# Reshaping a minibinder against a Nocardia F420-dependent enzyme

The surface covered by this 72-residue minibinder ran from a stretch of strand, across neighbouring loops, to helices bearing both hydrophobic and charged side chains. It belonged to a probable F420-dependent enzyme of the PPOX class from Nocardia puris, possibly a single domain of that protein. All structures and binding effects here were computed, and only experiments could confirm them.

Target sequence: MTATASDRTAPTVDTSTEFGAKAAERLAREPIVWFTTVGKSGTPQPNPVWFLWHDESVLLFSQPETPKLRNIARNPRVSLNLNSTEHGENVIVLSGTATVVEEPITPEITTAYVTKYTEGLKSIKMTAEEFFADYSVPVRIVPDRLRGF

Starting binder: SDGSEWLANLDGPVLLYAVLDAVEAYRRGEMSKAEIARRFSRGALRRLIRFAERKGLREQARILKEVLRMKR

Structure prediction before any mutation:
Amino acid sequence: MTATASDRTAPTVDTSTEFGAKAAERLAREPIVWFTTVGKSGTPQPNPVWFLWHDESVLLFSQPETPKLRNIARNPRVSLNLNSTEHGENVIVLSGTATVVEEPITPEITTAYVTKYTEGLKSIKMTAEEFFADYSVPVRIVPDRLRGF
Amino acid sequence: SDGSEWLANLDGPVLLYAVLDAVEAYRRGEMSKAEIARRFSRGALRRLIRFAERKGLREQARILKEVLRMKR
Repeated sequence: MTATASDRTAPTVDTSTEFGAKAAERLAREPIVWFTTVGKSGTPQPNPVWFLWHDESVLLFSQPETPKLRNIARNPRVSLNLNSTEHGENVIVLSGTATVVEEPITPEITTAYVTKYTEGLKSIKMTAEEFFADYSVPVRIVPDRLRGF
Repeated sequence: SDGSEWLANLDGPVLLYAVLDAVEAYRRGEMSKAEIARRFSRGALRRLIRFAERKGLREQARILKEVLRMKR
């Protein structure tokens, strides 16, 4: 038995570990994640976004023709991090690959997203229908590394 | 490197939430227009004015225009 073999088959956010379970719970609950993409010049460009943790991936919905979409088309390597405390505690960082989702998004996913952001949608004065008409480009980030403490 | 490029990276519901929440706090008497002016850049305010006008949020647009005029 080797430790590396079991690590290679485990999911990136491994809920069988204490840290992974904590990370998954926070990804499910927290309203924003910082989505960092790489600009044309190589400059990292962080952007706070709404997101859904679903099927071991992060889903977000973008307006069309935004810099983050152009950036991932050029370089799909991305970073995601949750807010820490004021003193840098509770650090969760994911690295992964971002792609535009070409297949139709299922009602299960849109229902979960709307449930998570029921109050947020009220605050920005949008119905779910209006939101998805405006934020019509789904992006999936498949993580390959979890870091933090 | 200019203000418009910076604002393009802050697209989405997070900016909408932050600015509209501040406007509602102003309407409740919990925040002043001067406080809103200090919190948000001219670019963020302009983007939200355009959003509010597009969505028919006339009072919010009016308040934000007043705030924009206060910026130094």

Each mutant was made from the best design so far, called the reference, and compared with it. Mutations always refer to the binder.

## The loop and second helix

The first mutant was G12L/P13S. Binder G12, in a loop, grazed target Y135, while P13, in the second helix, packed against the target's aromatic W50, F131 and Y135. Against the reference, predicted binding was far weaker. No reliable pose emerged. Serine may have been too polar for the aromatic patch, or leucine too bulky for the loop.

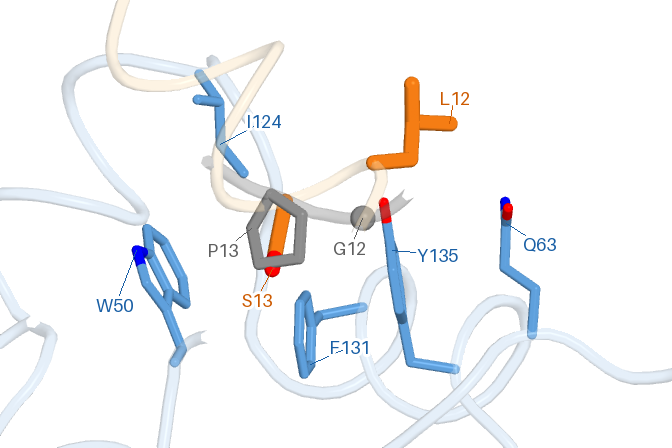
G12L and P13S near target W50, F131 and Y135, with old side chains gray, new ones orange and target residues blue. Throughout, dashed lines are the polar contacts of just the one model drawn; only those that persist from model to model count as bonds in the text.

L10D/D21N changed a loop leucine that brushed target N47 and P48, and a second-helix aspartate with no steady contact. Predicted recognition of the target was better, and this mutant became the reference. D10 lay against target N47, P67 and K68, forming a backbone hydrogen bond and a salt bridge with the lysine. Binder D11 gave up its own bridge to that lysine and settled on target P48, while N21 grazed target S123. The acid was perhaps better placed at position 10.

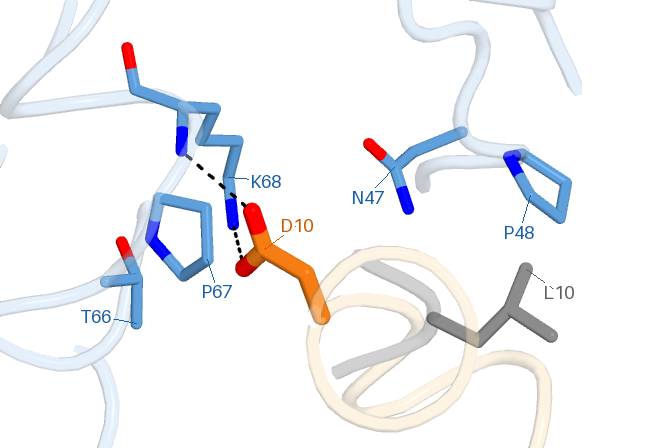
L10D beside target N47, P48, P67 and K68.

In D11R/L20F, the outgoing aspartate rested on target P48 and the second-helix leucine on target I124. This was one to drop, as it was expected to bind worse. R11 made a backbone hydrogen bond to target Y135, and F20 stayed on I124. Losing the P48 contact may have mattered, but neither mutation was tested alone.

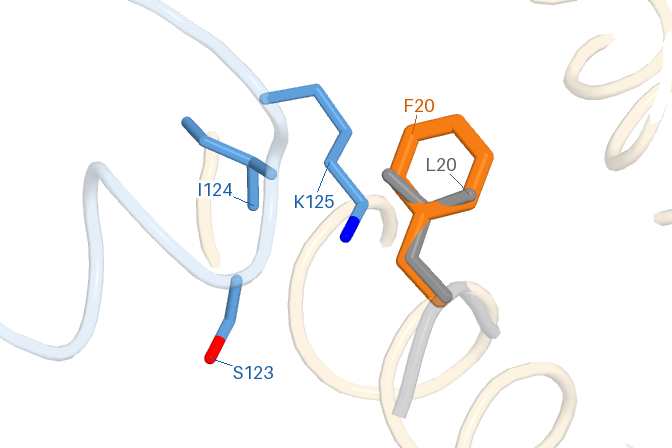
L20F beside target S123, I124 and K125.

D10F/D11R/L16M/Y17A replaced the loop aspartates on target K68 and P48, a leucine on target I124, and a tyrosine on target W50, G120 and S123. The computed verdict was a gain, and all four were carried forward. F10 packed on target N47 and P48 and M16 on I124, while R11 and A17 touched only lightly. Elsewhere, binder E5 bridged to target R70, and binder W6 and K55 hydrogen-bonded to the backbones of target P46 and K125, respectively. Removing the large tyrosine may have let the binder settle differently, though the credit could not be divided.

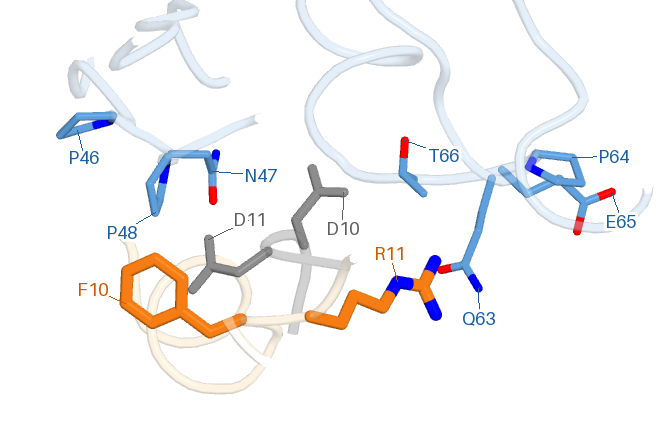
D10F and D11R near target N47, P48 and Q63 to T66, with the old binder laid onto the new pose.

## Charged contacts and the rim

E5R/V14K/A17L/K55E reversed the charges of E5, bridged to target R70, and K55, bonded to target E130 and the K125 backbone. V14 sat on target I32, P48 and V49, and A17 skimmed target S123 and I124. Modelled binding was much weaker than the reference's. No dependable pose was found, plausibly because like charges now faced each other and a lysine occupied a hydrophobic site.

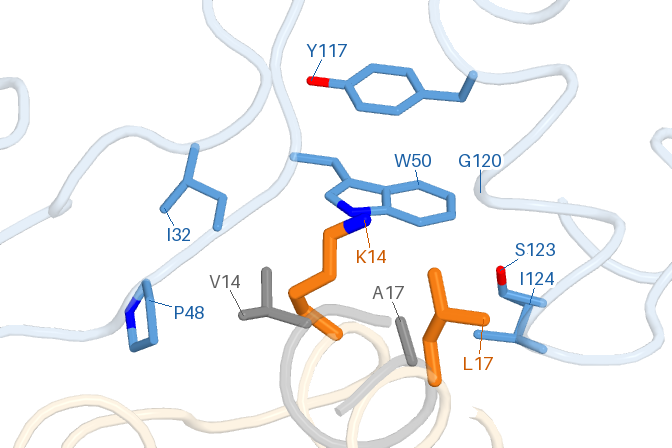
V14K and A17L near target I32, P48, S123 and I124, laid onto the earlier design's pose.

R11K/K55R/L57P/Q60K altered R11, which skirted target Q63 to T66, and three residues at target K125: K55 bonded to its backbone and to target E130, L57 packed against it, and Q60 grazed it. Predicted recognition was far poorer, with no credible pose. Proline may have distorted the binder's loop, and K60 may have repelled the target lysine.

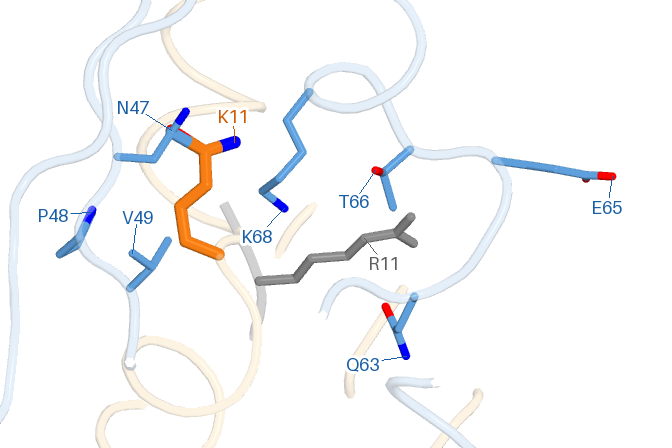
R11K near target Q63, E65, T66 and K68.

F10Y/L20D made two hydrophobic residues more polar, F10 on target N47 and P48 and L20 on target I124. It was dropped, with much worse binding expected. Y10 only brushed target Q63 and T66. D20 left I124 for a hydrogen bond to target S123 and a salt bridge to target K125, and R11 reached target D134 and Y135. Binder E5, W6 and N21 lost polar bonds. The new bonds apparently could not repay these losses and the missing hydrophobic packing.

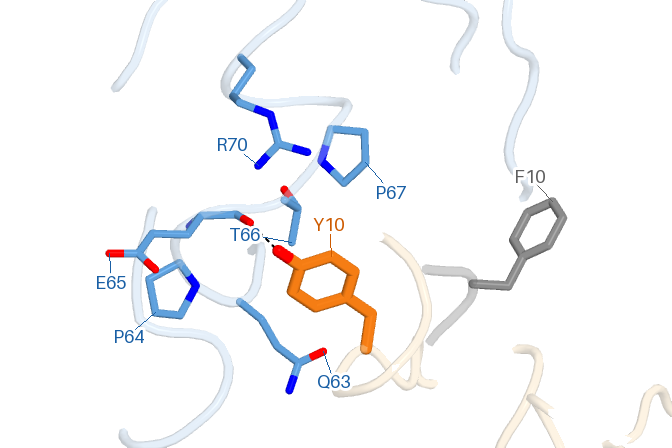
F10Y near target Q63, T66 and P67, with the old binder laid onto the new pose.

L20F/E24D changed the leucine on target I124 and, a helical turn later, a glutamate that grazed target K125. The verdict was a predicted gain, making this the reference. F20 covered both I124 and K125, and D24 formed a salt bridge with K125. The ring probably shielded the lysine's hydrocarbon stem while the shorter acid met its charged tip. L20F had earlier appeared in a losing mutant, so its value may have depended on its neighbours.

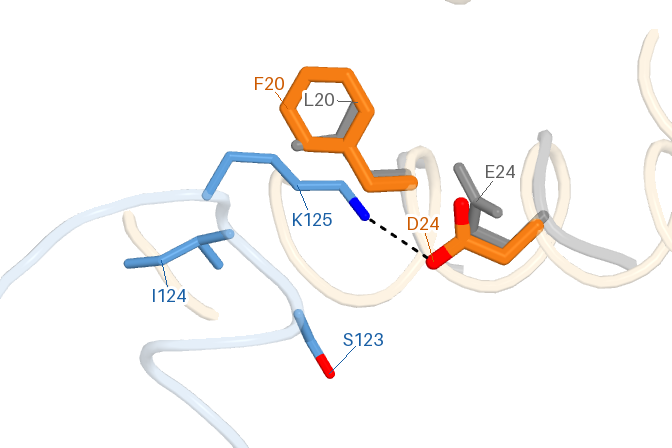
L20F and E24D beside target S123, I124 and K125.

## The first helix and its neighbours

G3N/W6K/N21D/Q60E included W6, which packed on target Q45, P46 and P67 and hydrogen-bonded to target P46 and N47. N21 bonded to target S123, while G3 and Q60 grazed target Q45 and K125, respectively. Compared with the reference, computed binding was far weaker. No trustworthy pose remained to explain why, although a lysine at position 6 might have been unwelcome near target R70.

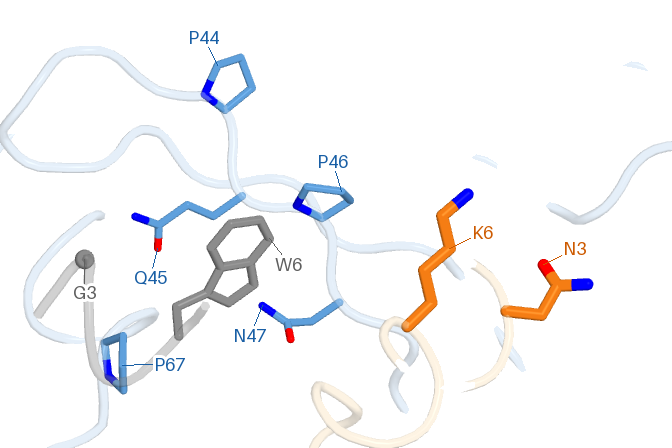
G3N and W6K near target P44 to N47 and P67, laid onto the earlier design's pose.

W6E/L15M replaced the same tryptophan and a second-helix leucine with no steady target contact. Predicted recognition was intact, about level with the reference, which was retained. E6 packed only on target P67, M15 found no lasting partner, and binder E5 lost its contacts with target P67 and R70. The contacts did not explain this tolerance, but the tryptophan was evidently replaceable.

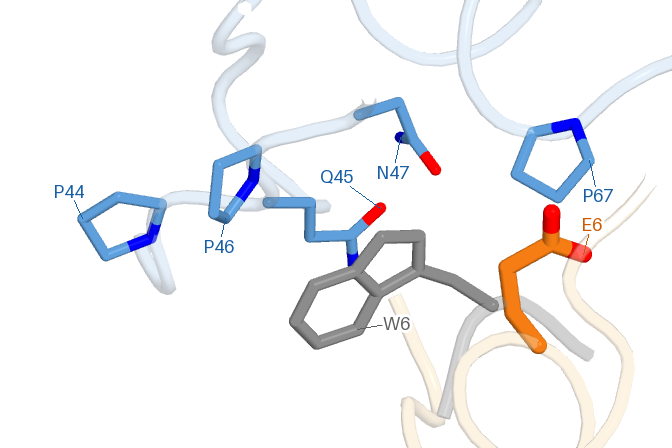
W6E beside target Q45, P46, N47 and P67.

E5M/P13K/F51W/L57V changed E5 on target P67 and R70, P13 on the aromatic patch, F51 on target M126 and L57 on target K125. Expected to bind far worse, it was set aside. It had no convincing pose. Placing a charge among aromatic rings was one likely cost, alongside the removal of a bridging acid and the resizing of two packed side chains.

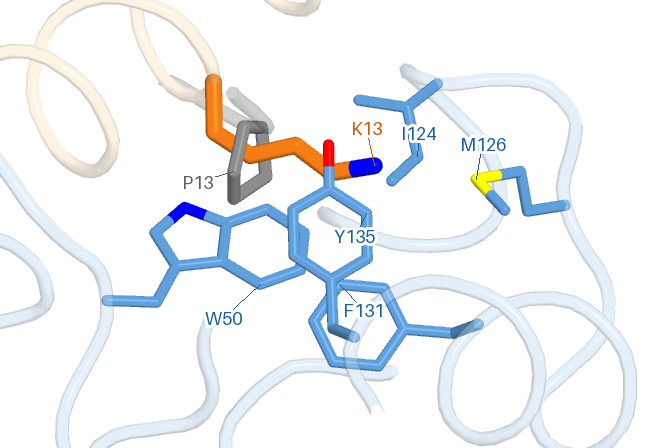
P13K near target W50, F131 and Y135, laid onto the earlier design's pose.

F10L/D24G shrank the loop residue on target P48 and removed the acid paired with target K125. The modelled verdict was a large loss. Neither new residue kept a steady contact, the pose shifted, and binder W6 left target Q45 and P46. Loosening two separate footholds probably unsettled the interface, and glycine may also have weakened the helix.

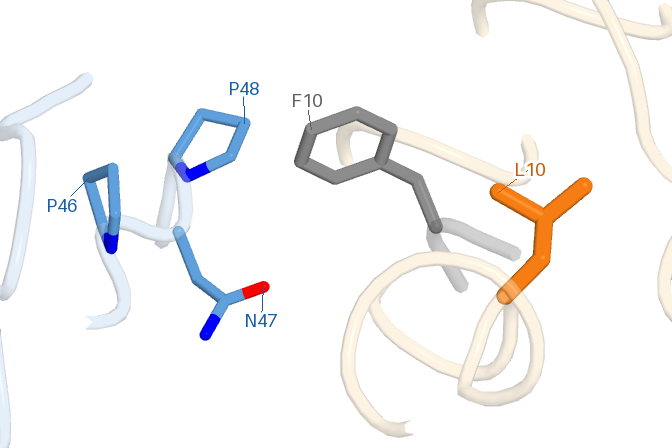
F10L near target P46, N47 and P48.

D2H/G12P/M16G/K55R altered D2, bridged to target R74, G12 near target Y135, M16 on target I124, and K55, bonded to target K125 and E130. Predicted binding fell far below the reference's. R55 preserved both of the lysine's bonds, but H2 lost the bridge, G16 scarcely reached I124, and P12 touched only lightly. The pose shifted, and binder E5 left target R70. Lost packing and charge pairing seemed likelier causes than the arginine.

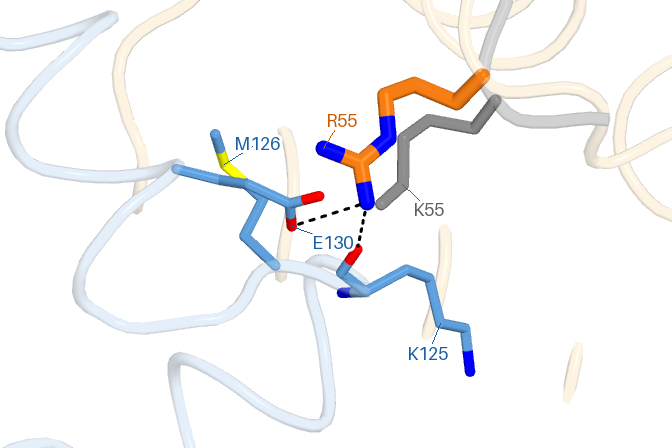
K55R beside target K125, M126 and E130.

## Around the aromatic patch

W6F/G12V exchanged the tryptophan on target Q45 to N47 and P67, and the glycine beside target Y135. Computed recognition was poorer. F6 merely brushed target E65, and V12 grazed target P48, K68 and Y135. Binder R11 gained a backbone bond to Y135, but E5 left target P67 and F10 left P48. Branched valine may have strained a loop that suited glycine.

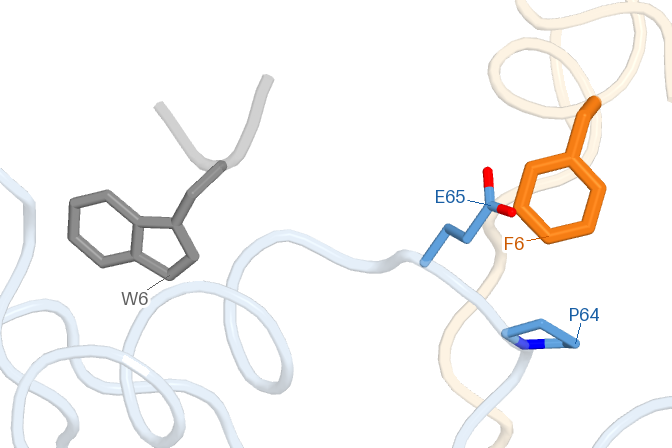
W6F near target P64 and E65, with the old binder laid onto the new pose.

E5N/P13A removed the acid on target P67 and R70 and the proline on target W50, F131 and Y135. This mutant was discarded, with far worse binding predicted. The binder took a different pose, with A13 on target P31 and N5 lacking a steady partner. Alanine may have been too small to hold the patch, particularly without the salt bridge.

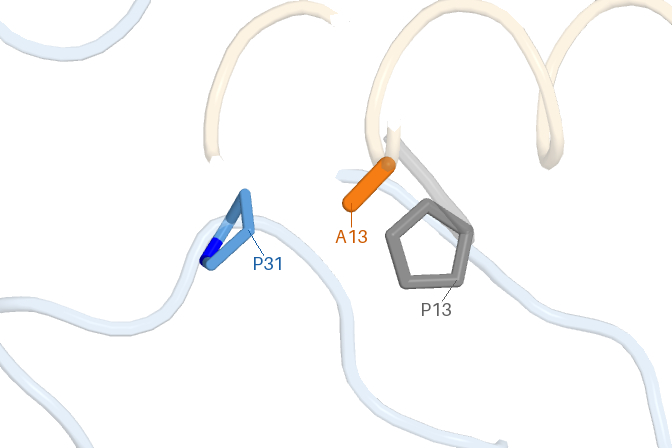
P13A beside target P31, with the old binder laid onto the new pose.

W6F/P13I again replaced the tryptophan on target Q45 to N47 and P67, now with the proline on the aromatic patch. The computed verdict was a heavy loss. F6 had no steady contact and binder E5 left P67, yet I13 packed on target W50, I124, F131 and Y135. Since W6F had fared less badly with G12V, hydrophobic contact alone seemed insufficient at position 13. Proline's rigid backbone may have helped start the helix.

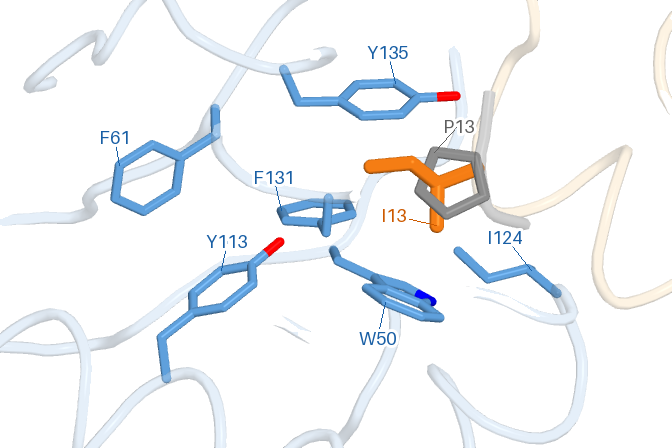
P13I among target W50, I124, F131 and Y135.

E5R/P13E/M16P/F20Y changed E5 at target R70, P13 on the aromatic patch, M16 on target I124, and F20 on target I124 and K125. Against the reference, expected binding was much weaker. No pose could be assigned with confidence. Charge repulsion, a buried acid and a proline inside the helix were all plausible causes.

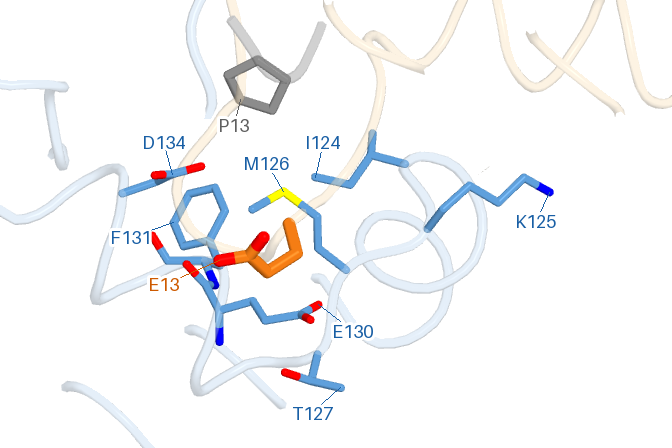
P13E near target I124, E130, F131 and D134, laid onto the earlier design's pose.

W6I/R11N/M16A/N21S shortened W6 on target Q45 to N47 and P67, R11 near target Q63, M16 on target I124, and N21, bonded to target S123. Predicted recognition was far poorer. A16 still packed on I124, but I6 lost steady contact, and N11 and S21 only grazed the surface. In a shifted pose, binder K55 gained a bridge to target D134 but lost its K125 bond, and E5 left target R70. Several modest losses probably added up.

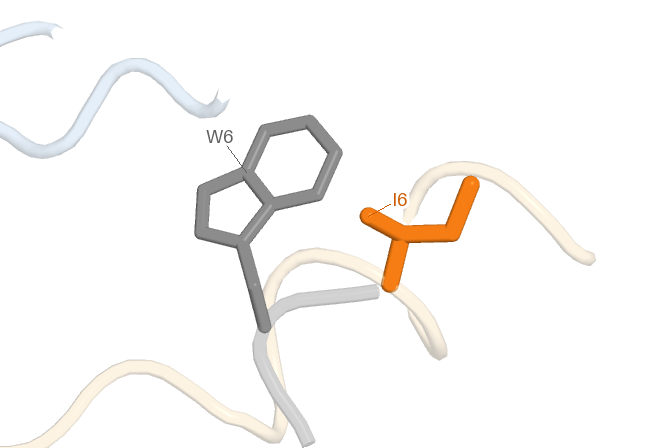
W6I, with the old binder laid onto the new pose and no target residue close enough to draw.

## The interface as a whole

The best design was the L20F/E24D mutant, which differed from the start by L10F/D11R/L16M/Y17A/L20F/D21N/E24D. It was predicted to bind far better than the starting binder, with a confidently modelled interface.

Final binder: SDGSEWLANFRGPVLMAAVFNAVDAYRRGEMSKAEIARRFSRGALRRLIRFAERKGLREQARILKEVLRMKR

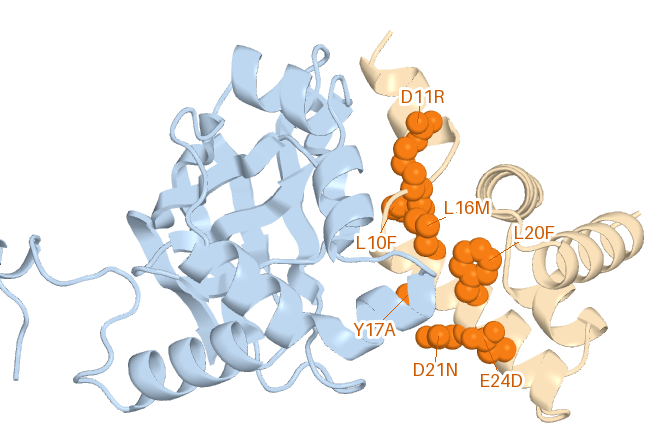
The final complex, with the target pale blue, the binder pale orange and side chains that differ from the start as orange spheres.

The predictions favored a hydrophobic core of contacts: binder P13 on target W50, F131 and Y135, V14 on target I32, P48 and V49, and F10 on target P48. Binder M16 and F20 covered target I124, while F51 and L57 rested on target M126 and K125. Around these, the favored design placed acids at positions 2, 5 and 24 opposite target R74, R70 and K125, a base at 55 opposite target E130, and a hydrogen-bonding asparagine at 21 beside target S123. Binder W6 made extensive contacts, though glutamate was tolerated there alongside L15M.

Because mutations always came in groups, these preferences remained inferences. The predictions argued against replacing binder P13 or G12, putting charges on hydrophobic patches, reversing paired charges, and introducing glycine or proline further along the second helix.